Scientist: This site mixes an exposed stretch of backbone, greasy side chains and charged helices rich in arginine. How does one small protein satisfy all three? The target is a gammaproteobacterial protein-glutamate O-methyltransferase, and the binder is a 92-residue minibinder.

Target: MAWSLRTLPTLSQDQFVQWGKLLEERTGIQLVFQQKAWLESQIYSRLRDLGYDDYDSYYHFVAQDSIDSKLEWARLIDRIAVKETSFFRHRESIEYVRSYLQQKINNQSLQGSFDVWSLGCATGEEPYSLAMVVNDCFELAAISPYYGITAMDISSSALAAGRKGRYSKRRTEQVKPDEAKRYLQVCTDGSYEVVSKLRDRVCFTQSNIIHARQLPQVSVDVIFCQNLLVYFRRWLRRDVLNALVERLKPGGLLVVGLGEVMDWEHPEMQRTDDDQVQAYVRVER

Starting binder: MKYKEIDLLSLSDELKKQLLKKLRKEASKLDKDQDYELISISEIQLDNGEKVKVLLKGTYEVKDNSVYIYYFEMEDGDVVYYSDSAYELELN

A model of the two together, with the target as the first chain:
């Protein structure tokens, strides 16, 4: 049994700073020095695939504005954005959205459609989990209003996987049996596909959330933003959050990752009283 | 706890063998349609009966059937042996 291990070439401190600056400028992701080996592992595979001899020659290519450089940047981002995710990753937060919608239905305060944004959606497990609970609410209430989930990510390959909506058995393990019976169907190869009535409700859009002020000037009912803001500097996090409030209906719900947002206050937002879910409701002026 | 930096090349042959077996098993359960971040936590029993806890973080790359390791740590008694260096480990 062979131990076939090799050490990767290292980034110098100057190279790490240079790459870190480029990554932050383009994605908002702030690297800490402890992530140097992680960065080496992401870059080296791309560099070797393209036949570059060193990190500097690859950096020079990627930093250009040519079409080829932009395509390679997208491939590097697809590697960097590969994050472990699952259906119902934080079930409590998704159930909070269910409760929020149930309350709107019970109070007869739902006006027209129910619109949700899923920010940093990766391969789509999150927006489909949201679609499951939204659809459940409407079916239980025996009503059929229009609803939609807009799923946003910077990774083109993740979005393509999300549009396909097909997952291995392992990736569906967090889906309860009754949810799977309603919303997943088995394919001939043994994988699971999200049923078309949910896939038809989720729109996958490439978007870099650090440019949140360029997002559509629409008002939605729920913005779900978990496992994303933790990568931003505090001032960028605050700027993004402020822009998101402008896209939220009065009475709308913002759900973030527990502990990801500290020291943020907005005159139109009130934090809800829950110790397992970090959420805010936009109040009337 | 004491922390001591190590080189993964210097791990004992027994530990290397058991880690490789574990990682091959974990990789065999993954789909071959994309690369995956891999966070592997194992308890390894040495020939003398002692157990060590291992944490390994990397990216499993389908094309090469390899793990690109960016973090390793092994707790053995009062000492945590760790590596912040990047490696490629072939699973073939």
């Amino acid at each position: 049994m062979a131990w076939s291990l090799r050490t990767l070439p290292t980034l110098s401190q100057d190279q790490f700073v240079q790459w870190g600056k480029l990554l932050e400028e383009r994605t908002g992701i702030q690297l800490v020095f402890q992530q140097k080996a992680w960065l080496e592992s992401q870059i080296y595979s791309r560099l070797r695939d393209l036949g570059y001899d060193d990190y500097d020659s690859y950096y020079h290519f990627v930093a250009q504005d040519s079409i080829d450089s932009k395509l390679e940047w997208a491939r590097l981002i697809d590697r960097i954005a590969v994050k472990e995710t699952s259906f119902f990753r934080h079930r409590e937060s998704i159930e909070y959205v269910r409760s929020y919608l149930q309350q709107k239905i019970n109070n007869q305060s739902l006006q027209g459609s129910f619109d949700v944004w899923s920010l940093g959606c990766a391969t789509g497990e999150e927006p489909y989990s949201l679609a499951m609970v939204v659809n459940d609410c409407f079916e239980l209430a025996a009503i059929s209003p229009y609803y939609g989930i807009t799923a946003m990510d910077i990774s083109s390959s993740a979005l393509a996987a999300g549009r396909k909506g097909r997952y291995s058995k392992r990736r569906t393990e967090q889906v309860k049996p009754d949810e799977a019976k309603r919303y997943l169907q088995v394919c001939t190869d043994g994988s699971y596909e999200v049923v078309s009535k949910l896939r038809d409700r989720v729109c996958f859009t490439q978007s870099n959330i650090i440019h949140a002020r360029q997002l559509p000037q629409v008002s939605v009912d729920v913005i779900f933003c978990q496992n994303l803001l933790v990568y931003f500097r505090r001032w960028l996090r605050r700027d993004v959050l402020n822009a998101l409030v402008e896209r939220l209906k009065p009475g709308g719900l913002l759900v973030v990752g527990l502990g990801e947002v500290m020291d943020w206050e907005h005159p139109e937002m009130q934090r809800t009283d829950d110790d397992q879910v970090q959420a805010y409701v936009r109040v009337e002026r | 706890m004491k922390y001591k930096e190590i080189d993964l090349l210097s791990l004992s042959d027994e530990l290397k063998k058991q880690l490789l077996k574990k990682l091959r098993k974990e990789a065999s359960k993954l789909d071959k349609d994309q690369d995956y971040e891999l966070i592997s936590i194992s308890e390894i029993q040495l020939d003398n009966g002692e157990k060590v806890k291992v944490l390994l973080k990397g990216t499993y790359e389908v094309k090469d059937n390899s793990v690109y390791i960016y973090y390793f740590e092994m707790e053995d008694g009062d000492v945590v042996y760790y590596s912040d260096s990047a490696y490629e480990l072939e699973l073939n």

Colleague: Every structure and effect here comes from prediction, with no binding measured. Initially, binder residues 86 to 90 pair with the target's N-terminal segment, a binder helix covers target Trp3, and the binder's sheet faces the target's helices. Residues belong to the binder unless I say target.

Scientist: Each round changes the parent, the best design so far. Does Asp84Val+Glu88Trp weaken or strengthen the association?

Colleague: It weakens it greatly in the prediction, leaving no reliable placement. Asp84 only grazes target Ala37, but Glu88 forms salt bridges with target Arg6 and Arg48. Trading that carboxylate for a bulky, neutral ring is the likelier culprit, though the changes are not separated.

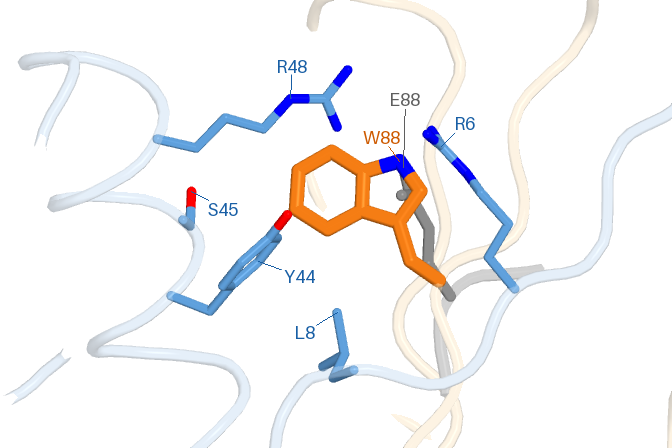
Glu88Trp near target Arg6, Tyr44 and Arg48, with the old side chain gray, the new one orange and target residues blue. Each close-up shows one of several predicted models, with close polar atoms joined by dashes; some don't hold up in repeat predictions, and the text doesn't count them.

Scientist: What is your best estimate for Tyr70Phe?

Colleague: Much weaker binding, by this estimate. Tyr70, on a strand, rests against target Ala37 and Trp38. Phe70 meets target Leu5 instead, and the binder moves, gaining some contacts but separating Lys16 from target Trp3. Only a hydroxyl is removed, so it may help position the ring, although no hydrogen bond to the target explains this.

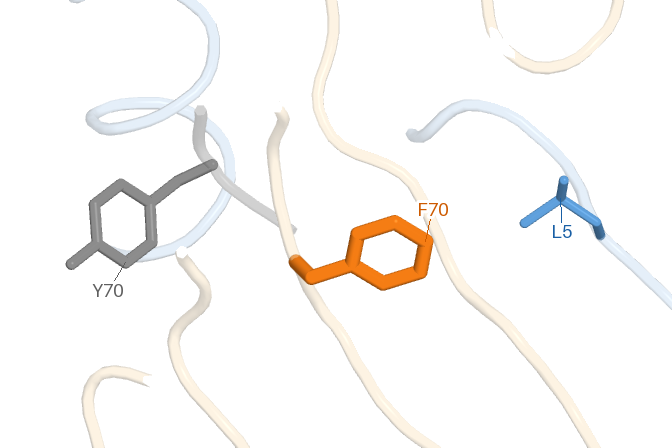
Tyr70Phe beside target Leu5, with the old binder overlaid on the new pose.

Scientist: How would you characterise the impact of Lys17Trp on the bound state?

Colleague: It is predicted to be destabilised. Lys17, on the helix, has no lasting contact with the target. Trp17 merely brushes target Trp3 while the binder repositions, so the large ring apparently finds little to bury itself against.

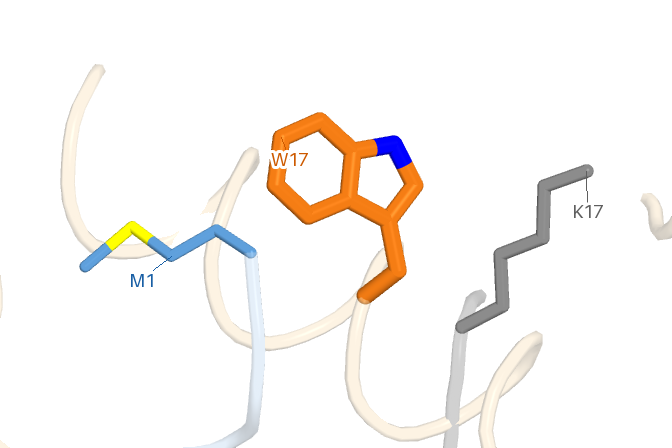
Lys17Trp near target Met1.

Scientist: Relative to the parent, is Lys29Leu+Ile44Val+Tyr68Phe a tighter or looser binder?

Colleague: Tighter, as modelled, so it becomes the parent. Helix position 29 skims target Arg170 either way, and strand position 44 stays out of the interface. On another strand, Phe68 gives up tyrosine's hydrogen bond to target Arg48, keeps target Leu8 and Ser45, and adds target Ser41 and Tyr44. A nonpolar ring may nestle better there, but the credit belongs to the set.

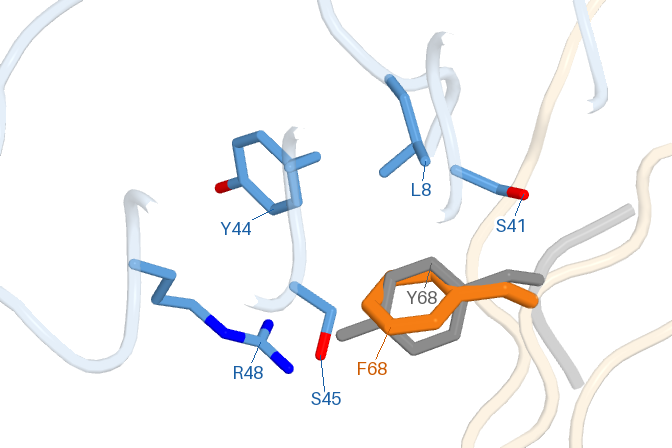
Tyr68Phe among target Leu8, Ser41, Tyr44, Ser45 and Arg48.

Scientist: Should Leu9His+Gln34Leu be considered a downgrade?

Colleague: No, a predicted upgrade, and both loop changes carry forward. His9 preserves leucine's contact with target Leu5 and adds a hydrogen bond to target Thr7, something leucine's side chain cannot do. Leu34 lightly touches target Thr123 as well as Ser157, which glutamine already reached. Glu37 also gains a salt bridge to target Arg171. Either new polar link could contribute.

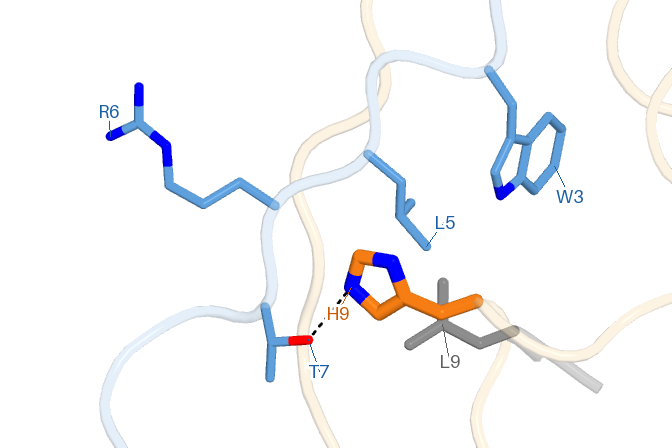
Leu9His beside target Trp3, Leu5, Arg6 and Thr7.

Scientist: Is Asp7Asn+Asp33Leu+Leu89Phe predicted to be the better binder?

Colleague: No, predicted far worse, with no dependable bound arrangement. In the parent's loops, Asp7 makes no stable target contact and Asp33 just reaches target Arg166, while Leu89 on the pairing strand lies against target Trp3 and Leu5. Phenylalanine might crowd that spot, or losing negative charge might hurt near a basic surface.

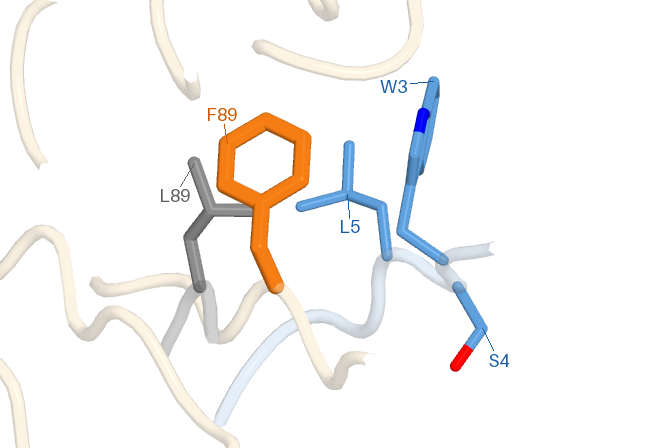
Leu89Phe beside target Trp3, Ser4 and Leu5.

Scientist: Does Glu37Asn weaken or strengthen the association?

Colleague: The model has it weakening sharply, and cannot place the binder with confidence. Glu37 reaches from its strand to form the salt bridge with target Arg171. Asparagine is shorter and uncharged, which suggests that this position needs charge, reach or both.

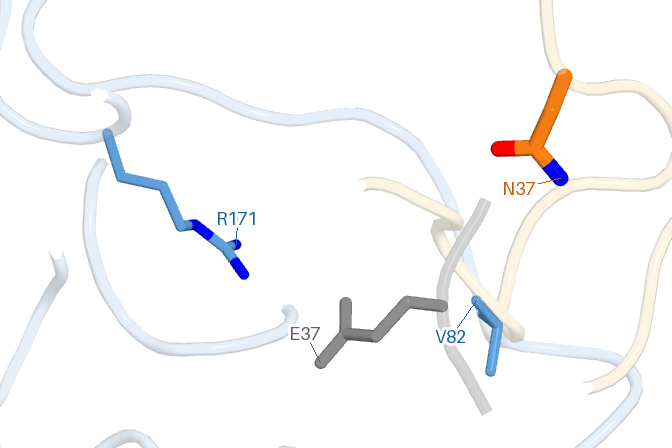
Glu37Asn near target Val82 and Arg171, with the variant overlaid on the parent's pose.

Scientist: Could you estimate whether Tyr36Asp strengthens, weakens or preserves binding?

Colleague: It weakens it severely, by this estimate, and no convincing complex emerges. Tyr36, on the same strand, leans against target Arg79. An acid might seem a natural partner, but arginine also offers a flat face and a hydrocarbon stem, which an aromatic ring probably covers far better than a short carboxylate.

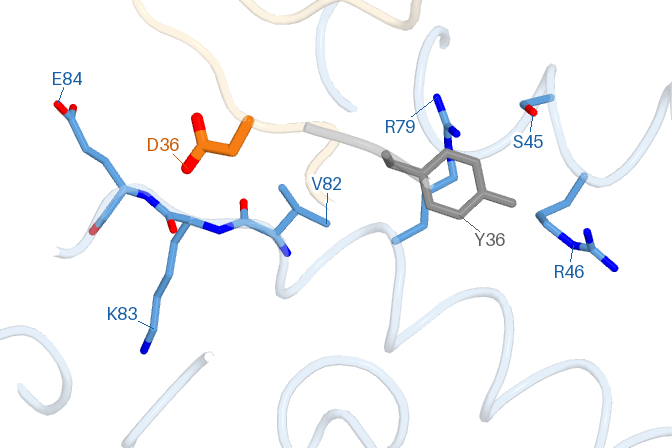
Tyr36Asp near target Arg46, Arg79, Val82 and Lys83, with the variant overlaid on the parent's pose.

Scientist: What does Leu20Pro do to the bound state?

Colleague: It is strongly destabilised in the prediction. Leu20 only skirts target Met1, Ala2 and Trp3 in this parent. Pro20 does settle against that tryptophan, but the binder slides, parting Tyr36 from target Arg79 and Asp31 from target Ser168 and Arg171. Proline lacks the backbone NH that a helix needs, so distortion plausibly outweighs the local gain.

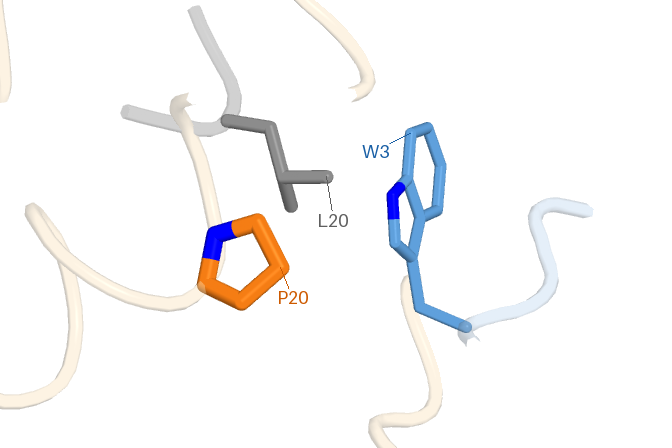
Leu20Pro beside target Trp3, with the old binder overlaid on the new pose.

Scientist: Is Tyr71Ser tighter or looser than the parent?

Colleague: It is computed to be tighter, and becomes the parent. Neither side chain at this strand position engages the target steadily, so the effect is presumably indirect. Thr59 and Glu61 now press against target Arg79, while Thr59 loses its hydrogen bond to target Gln42, and Asp31 its links to target Ser168 and Arg171. The sheet may sit differently, but the contacts do not settle why.

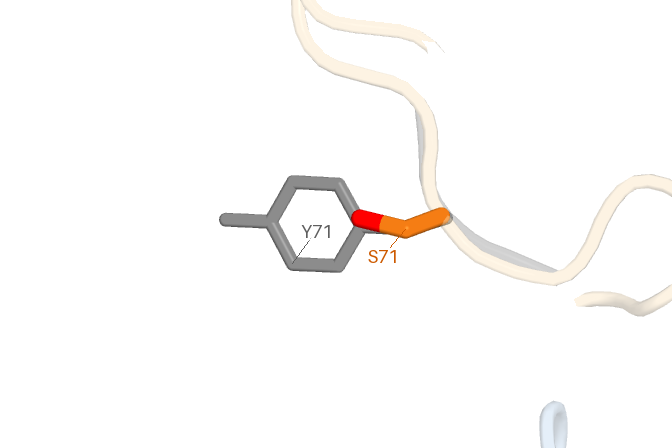
Tyr71Ser, with no target residue close enough to be drawn.

Scientist: Would Leu29Val+Glu61Met+Glu90Asn count as a downgrade?

Colleague: Yes, a large predicted downgrade. Glu61, in the sheet, hydrogen-bonds to target Ser45 and forms a salt bridge with target Arg79, whereas Met61 hardly reaches either. Asn90 keeps the backbone bond to target Ser4 but loses the packing there, Val29 remains peripheral, and Leu38 leaves target Val82 and Lys83. I suspect the lost carboxylate at 61 most, though it is not isolated.

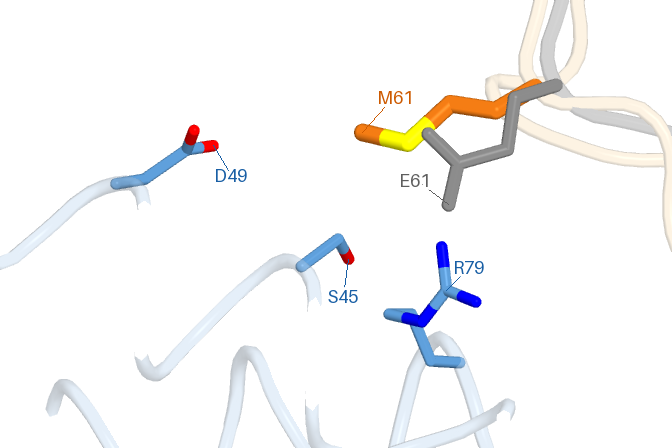
Glu61Met near target Ser45, Asp49 and Arg79.

Scientist: Is Leu34Ile+Glu37Ser+Leu89Gly the better binder?

Colleague: No, predicted much worse. Ile34 gains a firmer contact with target Thr123, but Ser37 forfeits the salt bridge to target Arg171, consistent with the asparagine result. Gly89 has no side chain to cover target Trp3 and Leu5. Lys16 and Leu19 also leave that tryptophan, although Leu91 moves in. Damage in either region could account for the drop.

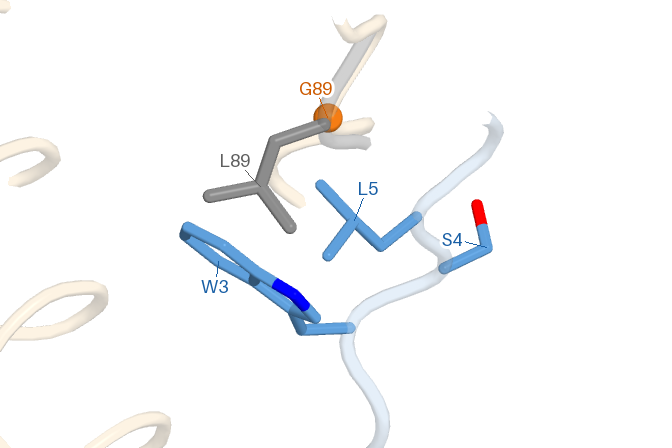
Leu89Gly beside target Trp3, Ser4 and Leu5.

Scientist: Does Leu20Ile+Glu90Gln weaken or strengthen the association?

Colleague: Neither, the prediction says, so the parent stays. Position 20 trades target Met1 for Trp3, which Leu19 and Leu89 release, while Arg24 gains a hydrogen bond to the backbone of target Ala2. Gln90 retains the backbone bond to target Ser4, which needs no charge, though its packing there fades. Gains and losses seem to cancel.

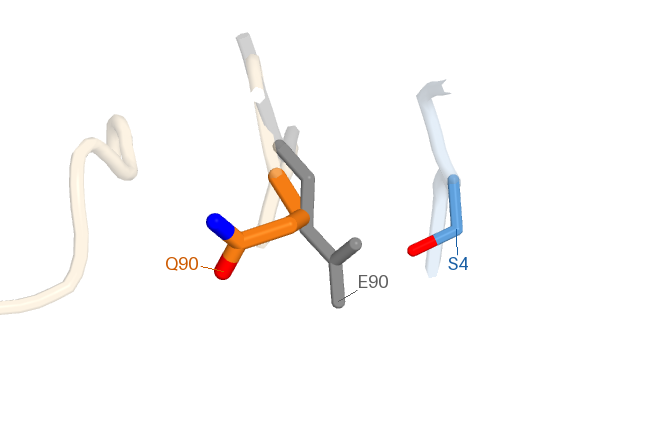
Glu90Gln beside target Ser4.

Scientist: What is your estimate for Lys16Ile+Tyr87Trp?

Colleague: Weaker binding, by this estimate. Ile16 still touches target Trp3, and Trp87 covers target Leu5, Arg6 and Thr7 as tyrosine does, so the larger ring finds no new partner. His9 switches its hydrogen bond from target Thr7 to the backbone of target Leu5, and Leu19 and Leu38 lose contacts. Other hydrogen bonds appear, so the cause is unclear.

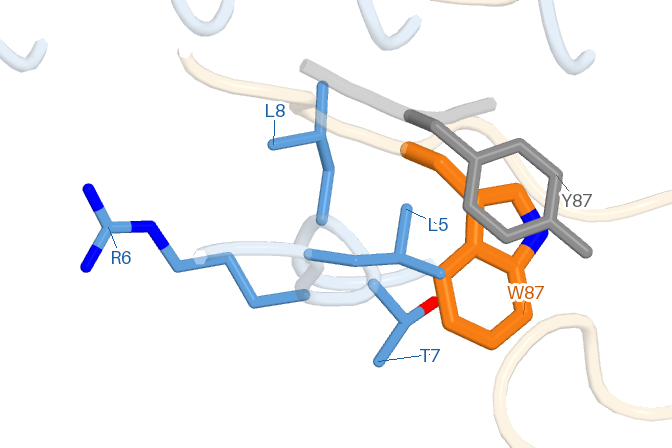
Tyr87Trp beside target Leu5, Arg6, Thr7 and Leu8.

Scientist: Which design comes out best overall?

Colleague: The one carrying Leu9His+Lys29Leu+Gln34Leu+Ile44Val+Tyr68Phe+Tyr71Ser. It is predicted to bind far better than the start, with a confidently modelled interface.

Final binder: MKYKEIDLHSLSDELKKQLLKKLRKEASLLDKDLDYELISISEVQLDNGEKVKVLLKGTYEVKDNSVFIYSFEMEDGDVVYYSDSAYELELN

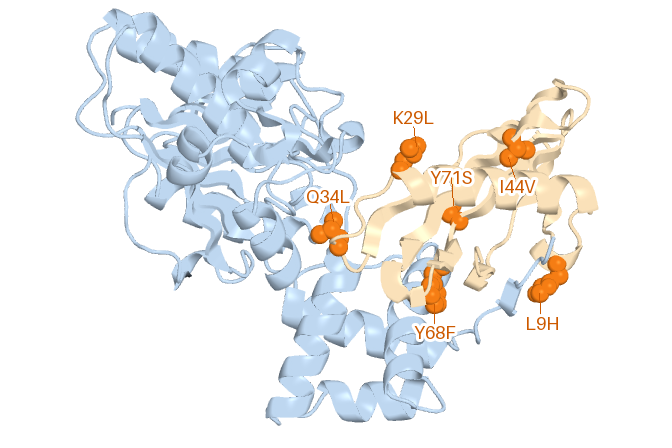
The whole final complex, with the target pale blue, the binder pale orange and side chains that differ from the start as orange spheres.

Scientist: So what does this target want from a binder?

Colleague: The predictions favor a strand whose backbone pairs, at positions 86, 88 and 90, with target Leu8, Arg6 and Ser4. Lys16, Leu19 and Leu89 surround target Trp3, and His9 offers both packing and a hydrogen bond nearby.

They favor acids facing the target's arginines: Glu37 for Arg171, Glu61 for Arg79 and Glu88 for Arg48, although only the first is tested alone. Rings carry much of the packing, with tyrosine preferred at 36 and 70, and phenylalanine at 68 as part of a successful set. Outside the interface, serine beats tyrosine at 71.

They argue against neutralising those acids, replacing the ring at 36 with aspartate, putting proline in the helix, or adding tryptophan where it finds little new surface. Leucine is also the safer choice at 89, where both the larger and the smaller replacement appear only in designs predicted to be far weaker.